Q: The target is 5'-methylthioadenosine/S-adenosylhomocysteine nucleosidase (mtnN) from Buchnera aphidicola subsp. Baizongia pistaciae.

Target sequence: MKKEIKKNYRIGIIAALQQEVQILFNKLKNYKINKISNITFYIGNIHNIHVVLAKSGVGKVFSGITCALLLQKYKVKFIINIGSAGSLNKNLKPGSIIIPTNVCYHDVNLTAFGYSIGQIKNCPKTFLSNTLMLKLTEKYLFENKIKYQKKLMISGDIFIDTCEKKSLLKKRFPKAIAVDMEAAAIAHVCYQFNIPILIIKSISDSSDINAADNFKYFINLASKNSSLVTINVLQTLFKNTKNILFDNNNRC

Starting nanobody, with both chains numbered sequentially: EVQLLESGGGEVQPGGSLRLSCAASGFTFSSYYMSWYRQAPGKQREWVSTITSGGSTNYAESVKGRFTISRDNAKNTLYLQMSSLRAEDTAVYYCATHYDLSSGEYYYMDVWGQGTLVTVKP

This is the structural model for those sequences.
């Protein structure tokens, strides 16, 4: 059973930037590199789990294409999105850990057609993270006394770097604690293909006038933290049964 | 137990200078990124400056050229040298750490100091 799961089950791990994938890449064993267009795939093993690690590029389109290739070309059965995020919550410093329960777009507005702000036509209001994987990740974080937040995160093709943009997002999405440029697009693809997703982010900036400088300065710390949480989640999956990976019938 | 203790706040005239200190204990100070934040009355806490474990520095646009962050790893102390002070710099200043999960037993490093008040008189 457990050997059969490892042999037949691939996990896709996706982030936008080299800094965000580098630590996981350094952990890959027996790997090969494949490029499709400007997207790089690293195929190998972490903790005896078959992994396809992808550097997608920034934004919704790059991450959406990368996720679709992971699902259709590499046949992955579970997606983990990692990397950095901007904070919308005053209590989140750079390095803080976020494991969103759900994500949505912040740059979609179909309210003229009766949808909620951020909602795509024929989609739920928000895309959900996998419940069992959230609980597994929470157990790891709690047992190691690592503080984290598990609220809404929002995504769009805008780097949030002004008080005006940040305030507008907080007004429109009062439950959102963080913002990135990839997670909702990846979750949207996973929703369309009925594939479970887990999202692990670390704060790199406060989405204000200093955000670009903070991002440059903290991206390595945020990438390290999101990667280390991910490595420990993978180690726990290797030790645990296929029931966690395959029991995903609550995705919608 | 991790502790951060700020000092050096006080009253100063516009254009004046102050040096803030933050005494750190209970962790391997040299291994962590350290930051200063500030909170003016009625406003949210905002980032001022960061210094890495390796000594690289970064500053908010509002304080660039006027403030200098430094650290003394032998004394486990973080500093903020403030010059050309303005009324807008009036705030409670906080010392803070950042999570670094590669450091192992320092998982409690999401810690703030109690703050030190800086008042720039009009």
């Amino acid at each position: 059973m457990k050997k059969e799961i490892k042999k037949n089950y691939r996990i896709g791990i996706i982030a936008a930037l080299q800094q965000e994938v580098q630590i996981l890449f350094n952990k890959l064993k027996n790997y090969k590199i494949n490029k499709i267009s400007n997207i790089t795939f690293y195929i190998g093993n972490i903790h005896n789990i078959h992994v396809v690690l992808a550097k997608s590029g920034v934004g919704k389109v790059f991450s959406g294409i990368t996720c679709a290739l992971l699902l259709q070309k590499y046949k992955v059965k579970f997606i983990i999105n990692i990397g950095s995020a901007g904070s919308l919550n005053k209590n989140l410093k750079p390095g803080s850990i976020i494991i969103p329960t759900n994500v949505c777009y912040h740059d979609v507005n179909l309210t003229a057609f009766g949808y909620s702000i951020g909602q795509i036509k024929n989609c739920p209001k928000t895309f959900l993270s996998n419940t069992l994987m959230l609980k597994l990740t929470e157990k790891y974080l709690f047992e190691n006394k690592i503080k984290y937040q598990k609220k809404l995160m929002i995504s769009g093709d805008i780097f949030i770097d002004t008080c005006e943009k940040k305030s507008l997002l907080k007004k429109r999405f009062p439950k959102a604690i963080a913002v990135d440029m990839e997670a909702a697009a990846i979750a949207h693809v996973c929703y369309q293909f009925n594939i479970p997703i887990l999202i692990i982010k670390s704060i790199s900036d406060s989405s204000d006038i200093n955000a670009a400088d903070n991002f440059k300065y903290f991206i390595n710390l945020a990438s390290k933290n999101s990667s280390l949480v991910t490595i420990n989640v993978l180690q726990t999956l290797f030790k645990n049964t296929k029931n966690i990976l395959f029991d995903n019938n609550n995705r919608c | 137990e991790v502790q951060l203790l700020e000092s050096g706040g006080g009253e100063v005239q516009p254009g004046g200078s102050l040096r803030l200190s933050c005494a750190a204990s209970g962790f391997t100070f040299s291994s962590y990124y350290m930051s200063w934040y500030r909170q003016a009355p009625g406003k949210q806490r905002e980032w001022v400056s960061t210094i890495t474990s390796g000594g690289s520095t970064n500053y908010a646009e509002s304080v660039k050229g006027r403030f200098t962050i430094s650290r003394d790893n032998a004394k486990n102390t973080l500093y903020l040298q403030m010059s050309s002070l303005r009324a807008e710099d009036t705030a409670v200043y906080y010392c803070a750490t950042h999570y670094d999960l590669s450091s192992g037993e320092y998982y409690y490093m999401d810690v703030w100091g109690q703050g030190t008040l800086v008042t720039v008189k009009p």

All structures and binding outcomes here are computed predictions, not measurements.

How does Y108H/M109F/V111Y, in the binder's CDR3, fare?

A: It ranks about the same as the starting design, which remains the template. Binder positions 108 and 109 make no lasting contact before or after, and Tyr111 only grazes the target's Lys93, as valine does. These side chains seem too loosely engaged to matter much.

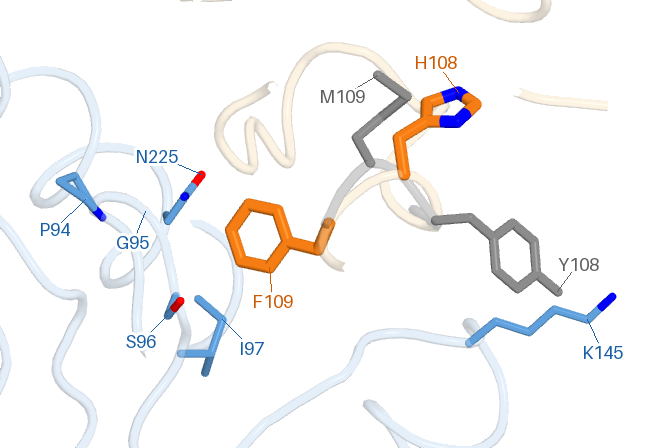
Y108H and M109F, with old side chains gray, new ones orange, and target residues including Pro94, Ile97 and Lys145 blue. In every panel, a dashed line is a polar contact in that particular model; the description keeps to bonds found in a majority of the models.

Q: What about leucine at 108, in Y108L/M109F/V111Y?

A: That variant ranks worse than the template and is dropped. It differs from the previous one only at 108, so leucine appears less suitable there than histidine. Neither engages the target steadily, and the contacts don't explain the difference.

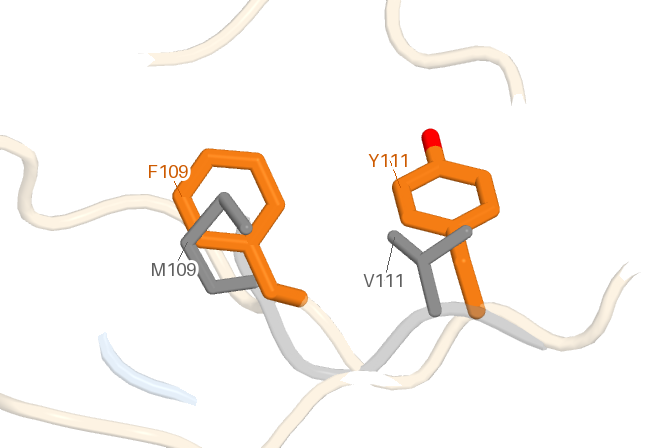
M109F and V111Y, with no target residue near enough to draw.

Q: And S56W/N58R/D100S, spanning CDR2 and CDR3?

A: It is computed to be strongly unfavorable. In the template, Ser56 brushes the target's Tyr217, while Asn58 lies against that ring and hydrogen-bonds to the backbone of target Asp213. The binder's Asp100 rests on target Leu221 and forms a salt bridge with Lys224. The variant cannot be placed reliably. Added bulk in CDR2 or the missing charge could be responsible, but the edits aren't separated.

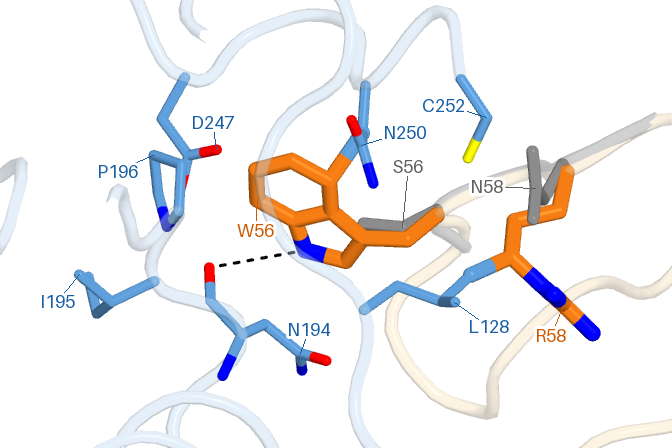
S56W and N58R, with the old binder overlaid on the new pose near target Leu128, Asn194, Ile195 and Pro196.

Q: What happens with D100Q/Y107W/D110E, all in CDR3?

A: This ranks far worse too, so the template stays. The binder's original Asp100 and Asp110 pair with target Lys224 and Lys93 respectively, and its Tyr107 leans on target Lys145. No trustworthy pose emerges after the edits. This variant and the previous one both remove Asp100, which suggests that its salt bridge matters without proving it.

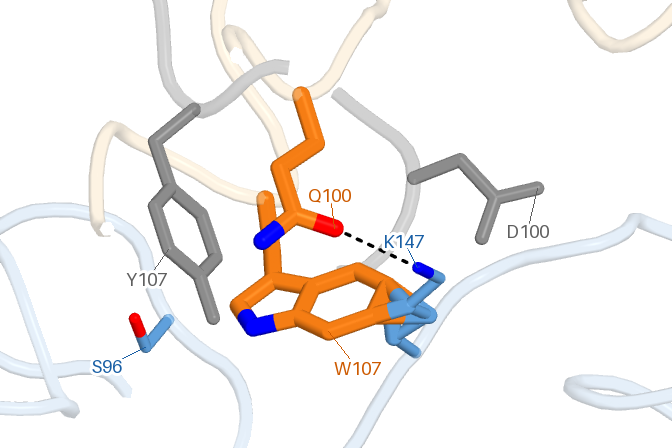
D100Q and Y107W, with the old binder overlaid on the new pose beside target Ser96 and Lys147.

Q: How about S102D/Y108D/M109F/V111Y in the same loop?

A: It is predicted to stabilize the complex and becomes the template. Where Tyr108 has no steady partner, Asp108 forms a salt bridge with the target's Lys147. Asp102 trades serine's hydrogen bond to target Lys224 for packing against Lys224 and Leu228. Phe109 gains a backbone hydrogen bond to target Lys93, while Tyr111 has no lasting contact.

M109F/V111Y brings no gain in the earlier variants, so the aspartates, which complement this lysine-rich surface, are the likelier cause. Neither is isolated, and CDR2's hydrogen bonds also rearrange.

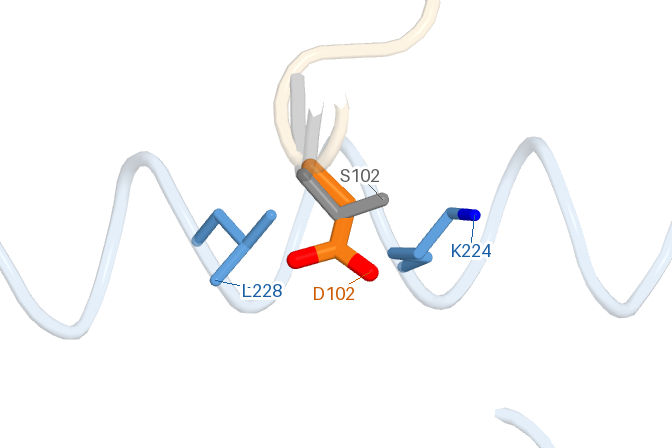
S102D beside target Lys224 and Leu228.

Q: What does A96T/Y106V/F109Y do to that CDR3?

A: It is computed to be unfavorable and isn't kept. Thr96 hydrogen-bonds to the target's Lys93, which alanine hardly reaches. Val106 retains tyrosine's packing on target Asn144 and Ile146 and adds Lys145. Tyr109 keeps the backbone bond to Lys93, bonds to the backbone of target Gly95, and lies against Gly95, Ser96, Ile97 and Lys147.

Meanwhile, the binder's Thr50 and Thr52 lose their backbone hydrogen bonds to target Tyr217. That may offset the gains, though the contacts give no clear explanation.

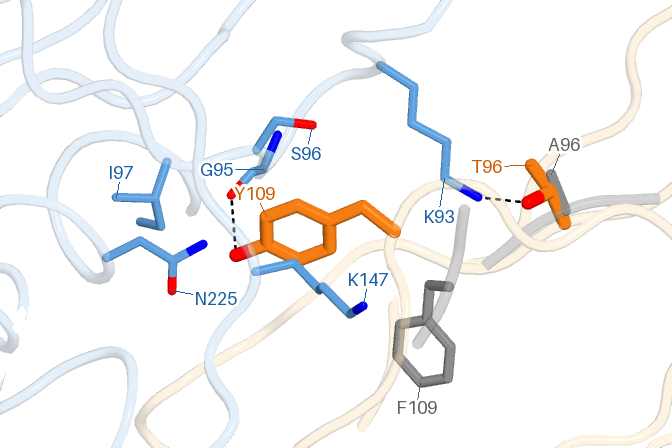
F109Y and A96T among target Lys93, Gly95, Ser96, Ile97 and Lys147.

Q: And A96T/T97S/D102S/F109Y, which returns 102 to serine?

A: This combination ranks better and is the new template. Thr96 again bonds to the target's Lys93, and Ser97 preserves threonine's backbone bond to it. Ser102 touches target Lys224 but gives up Leu228. Tyr109, with its added hydroxyl, now packs against target Lys147 and hydrogen-bonds to its backbone.

The same bonds to Tyr217 disappear as in the previous variant, so their loss alone can't explain that result. The different seating of Tyr109 may help, but no single edit can take the credit.

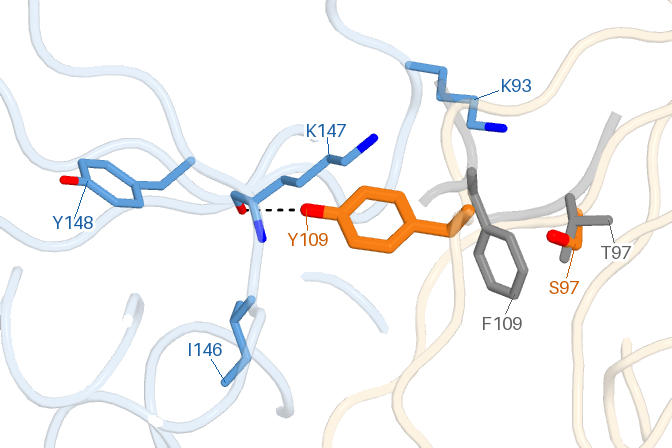
F109Y and T97S with target Lys93, Ile146, Lys147 and Tyr148.

Q: Moving to CDR2, what comes of T50V/S53T?

A: The ranking hardly moves, and the template is unchanged. Val50 sits against the target's Phe218 just as the similarly shaped threonine does, suggesting that the hydroxyl is dispensable. Binder position 53 has no steady partner with either residue.

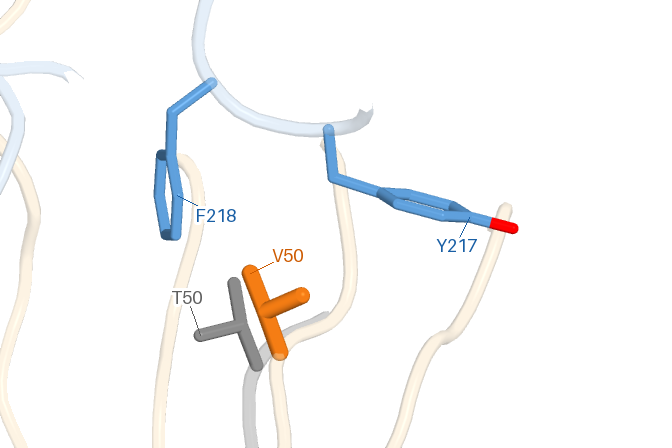
T50V next to target Tyr217 and Phe218.

Q: What about H98V alone, in CDR3?

A: It is predicted to destabilize the complex greatly, so histidine stays. His98 packs against the target's Pro94 and Phe218 and hydrogen-bonds to the Pro94 backbone. Valine keeps that packing and even reaches Leu221, but its side chain cannot form the bond. The binder's Tyr109 also loses its hold on target Lys147. Histidine probably supplies a polar anchor that positions the loop, which hydrophobic contact doesn't replace.

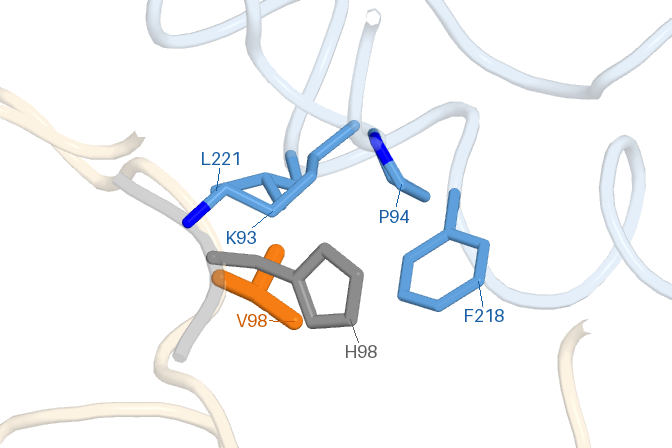
H98V with target Lys93, Pro94, Phe218 and Leu221.

Q: How does Y106V do by itself?

A: It is computed to be roughly neutral and isn't carried forward. The binder's Tyr106 hydrogen-bonds to target Asn144 and rests against Asn144 and Ile146, whereas valine touches Lys145 instead. This part of CDR3 apparently tolerates a smaller side chain.

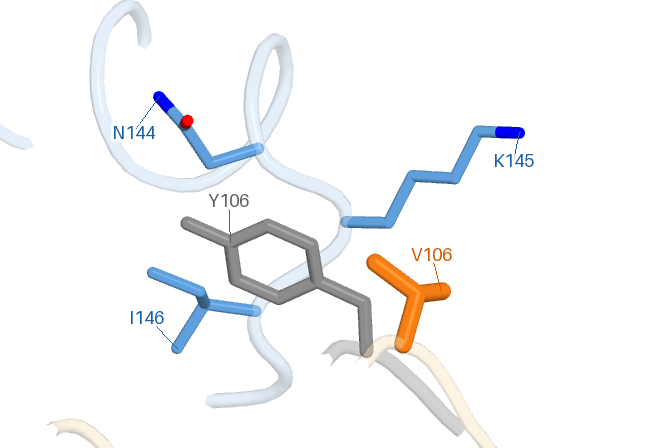
Y106V beside target Asn144, Lys145 and Ile146.

Q: And T52S/S56N in CDR2?

A: The pair ranks slightly better and joins the template. Neither old residue has a steady contact, while Ser52 and Asn56 both make backbone hydrogen bonds to the target's Tyr217. The binder's Tyr33 and Thr50 also settle against that ring. At target Asp213, binder Asn58 moves its bond from backbone to side chain, and framework Lys64 loses its salt bridge, although Glu61 no longer brings a like charge close. A closer fit around Tyr217 plausibly accounts for the small net gain.

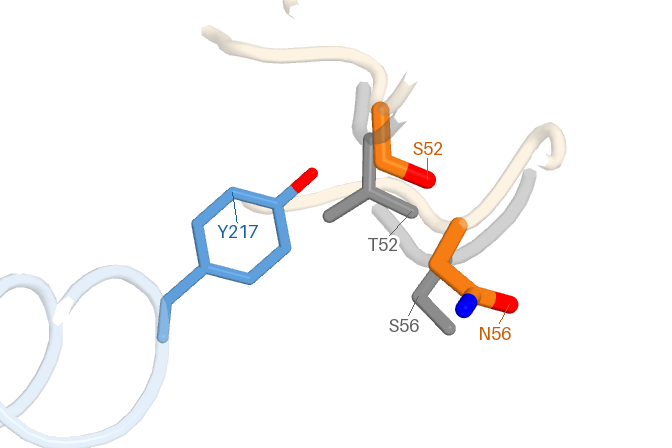
S56N and T52S around target Tyr217.

Q: What is the effect of Y33K, in CDR1?

A: It ranks far worse, and the template keeps its tyrosine. Tyr33 lies against the target's Tyr217, Phe218 and Leu221, and with lysine there the binder has no dependable pose. A flexible, charged side chain is probably a poor substitute for a ring on this hydrophobic helical patch.

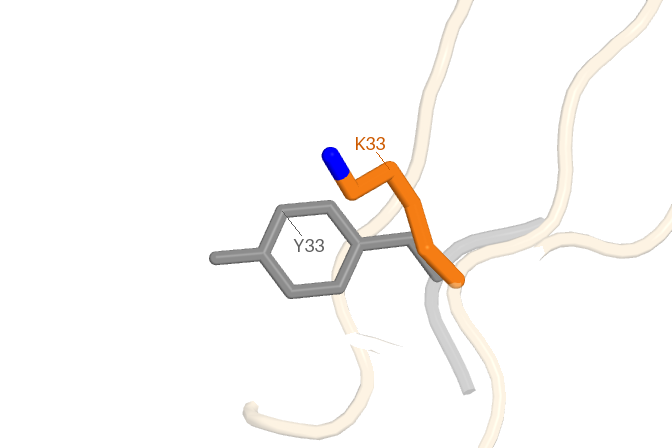
Y33K, with the old binder overlaid on the new pose and no target residue near enough to draw.

Q: What if T50V/Y106V are combined?

A: Predicted stability is essentially unchanged, so the template stands. Val50 preserves threonine's packing on target Tyr217 and Phe218. Val106 keeps target Lys145 but loses Asn144 and Ile146. This agrees with the tolerance both positions show in the earlier neutral variants.

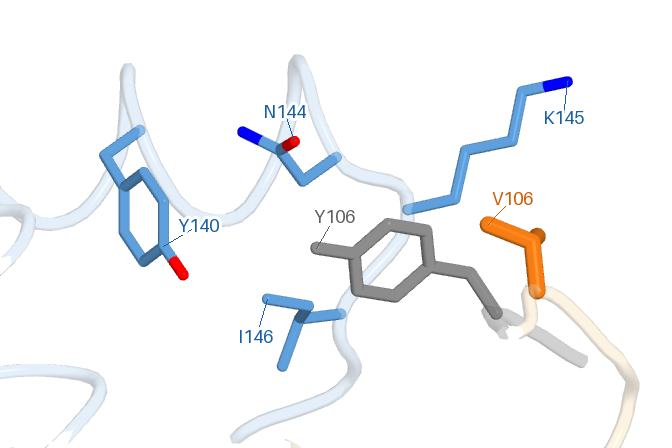
Y106V near target Tyr140, Asn144, Lys145 and Ile146.

Q: And N58F, in CDR2?

A: It ranks about level with the template and isn't adopted. Phe58 still lies against the target's Tyr217 but lacks asparagine's hydrogen bond to Asp213. The binder's Trp47 gains contact with Tyr217 as its Tyr33 and Thr50 lose theirs, so gains and losses may cancel.

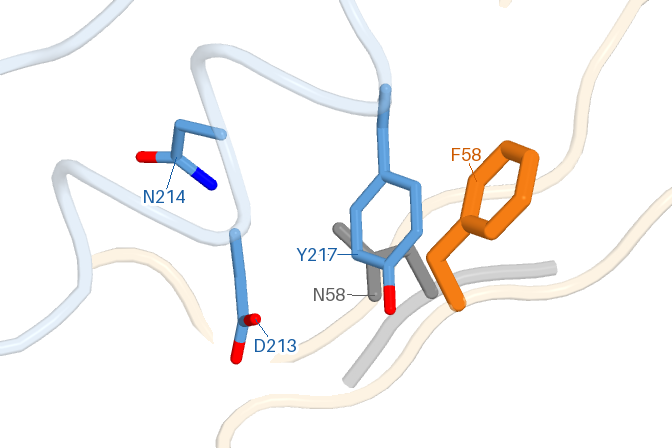
N58F with target Asp213, Asn214 and Tyr217.

Q: Which design is best overall?

A: The template carrying T52S/S56N/A96T/T97S/Y108D/M109Y/V111Y, which ranks far better than the start and has a confidently predicted interface.

Its sequence: EVQLLESGGGEVQPGGSLRLSCAASGFTFSSYYMSWYRQAPGKQREWVSTISSGGNTNYAESVKGRFTISRDNAKNTLYLQMSSLRAEDTAVYYCTSHYDLSSGEYYDYDYWGQGTLVTVKP

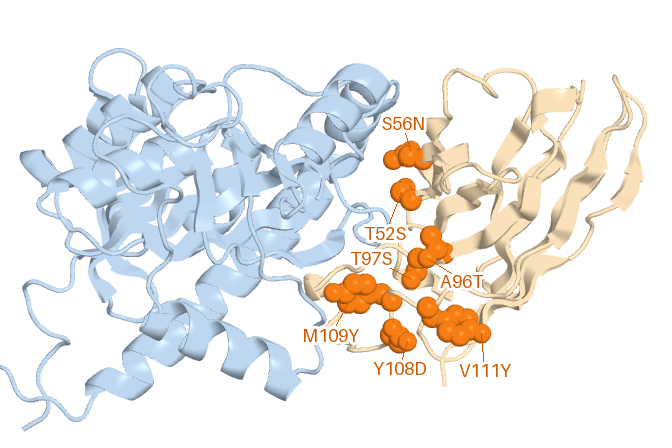
The whole final complex, with the target pale blue, the binder pale orange and side chains that differ from the start as orange spheres.

Q: So what does this target want from a binder?

A: The predictions most clearly favor keeping the binder's aromatic Tyr33 against target Tyr217, Phe218 and Leu221, and its His98 bonded to the backbone of target Pro94. They also favor aspartates at binder positions 100 and 108, facing target Lys224 and Lys147, though that evidence comes from combined edits.

The preferred design hydrogen-bonds to target Lys93 through Thr96, Ser97 and Tyr109, and gains slightly with the small polar pair Ser52 and Asn56 beside target Tyr217. Its Leu101 sits against target Ile146, Leu228 and Val229, but no variant tests it. Valine at binder position 50 or 106 and phenylalanine at 58 are tolerated without benefit.

The predictions disfavor lysine at 33, valine at 98 and the combinations that remove Asp100 or put leucine at 108. They also give no reason to chase extra contacts alone, since a variant can touch more of the target at its edited positions and still rank worse.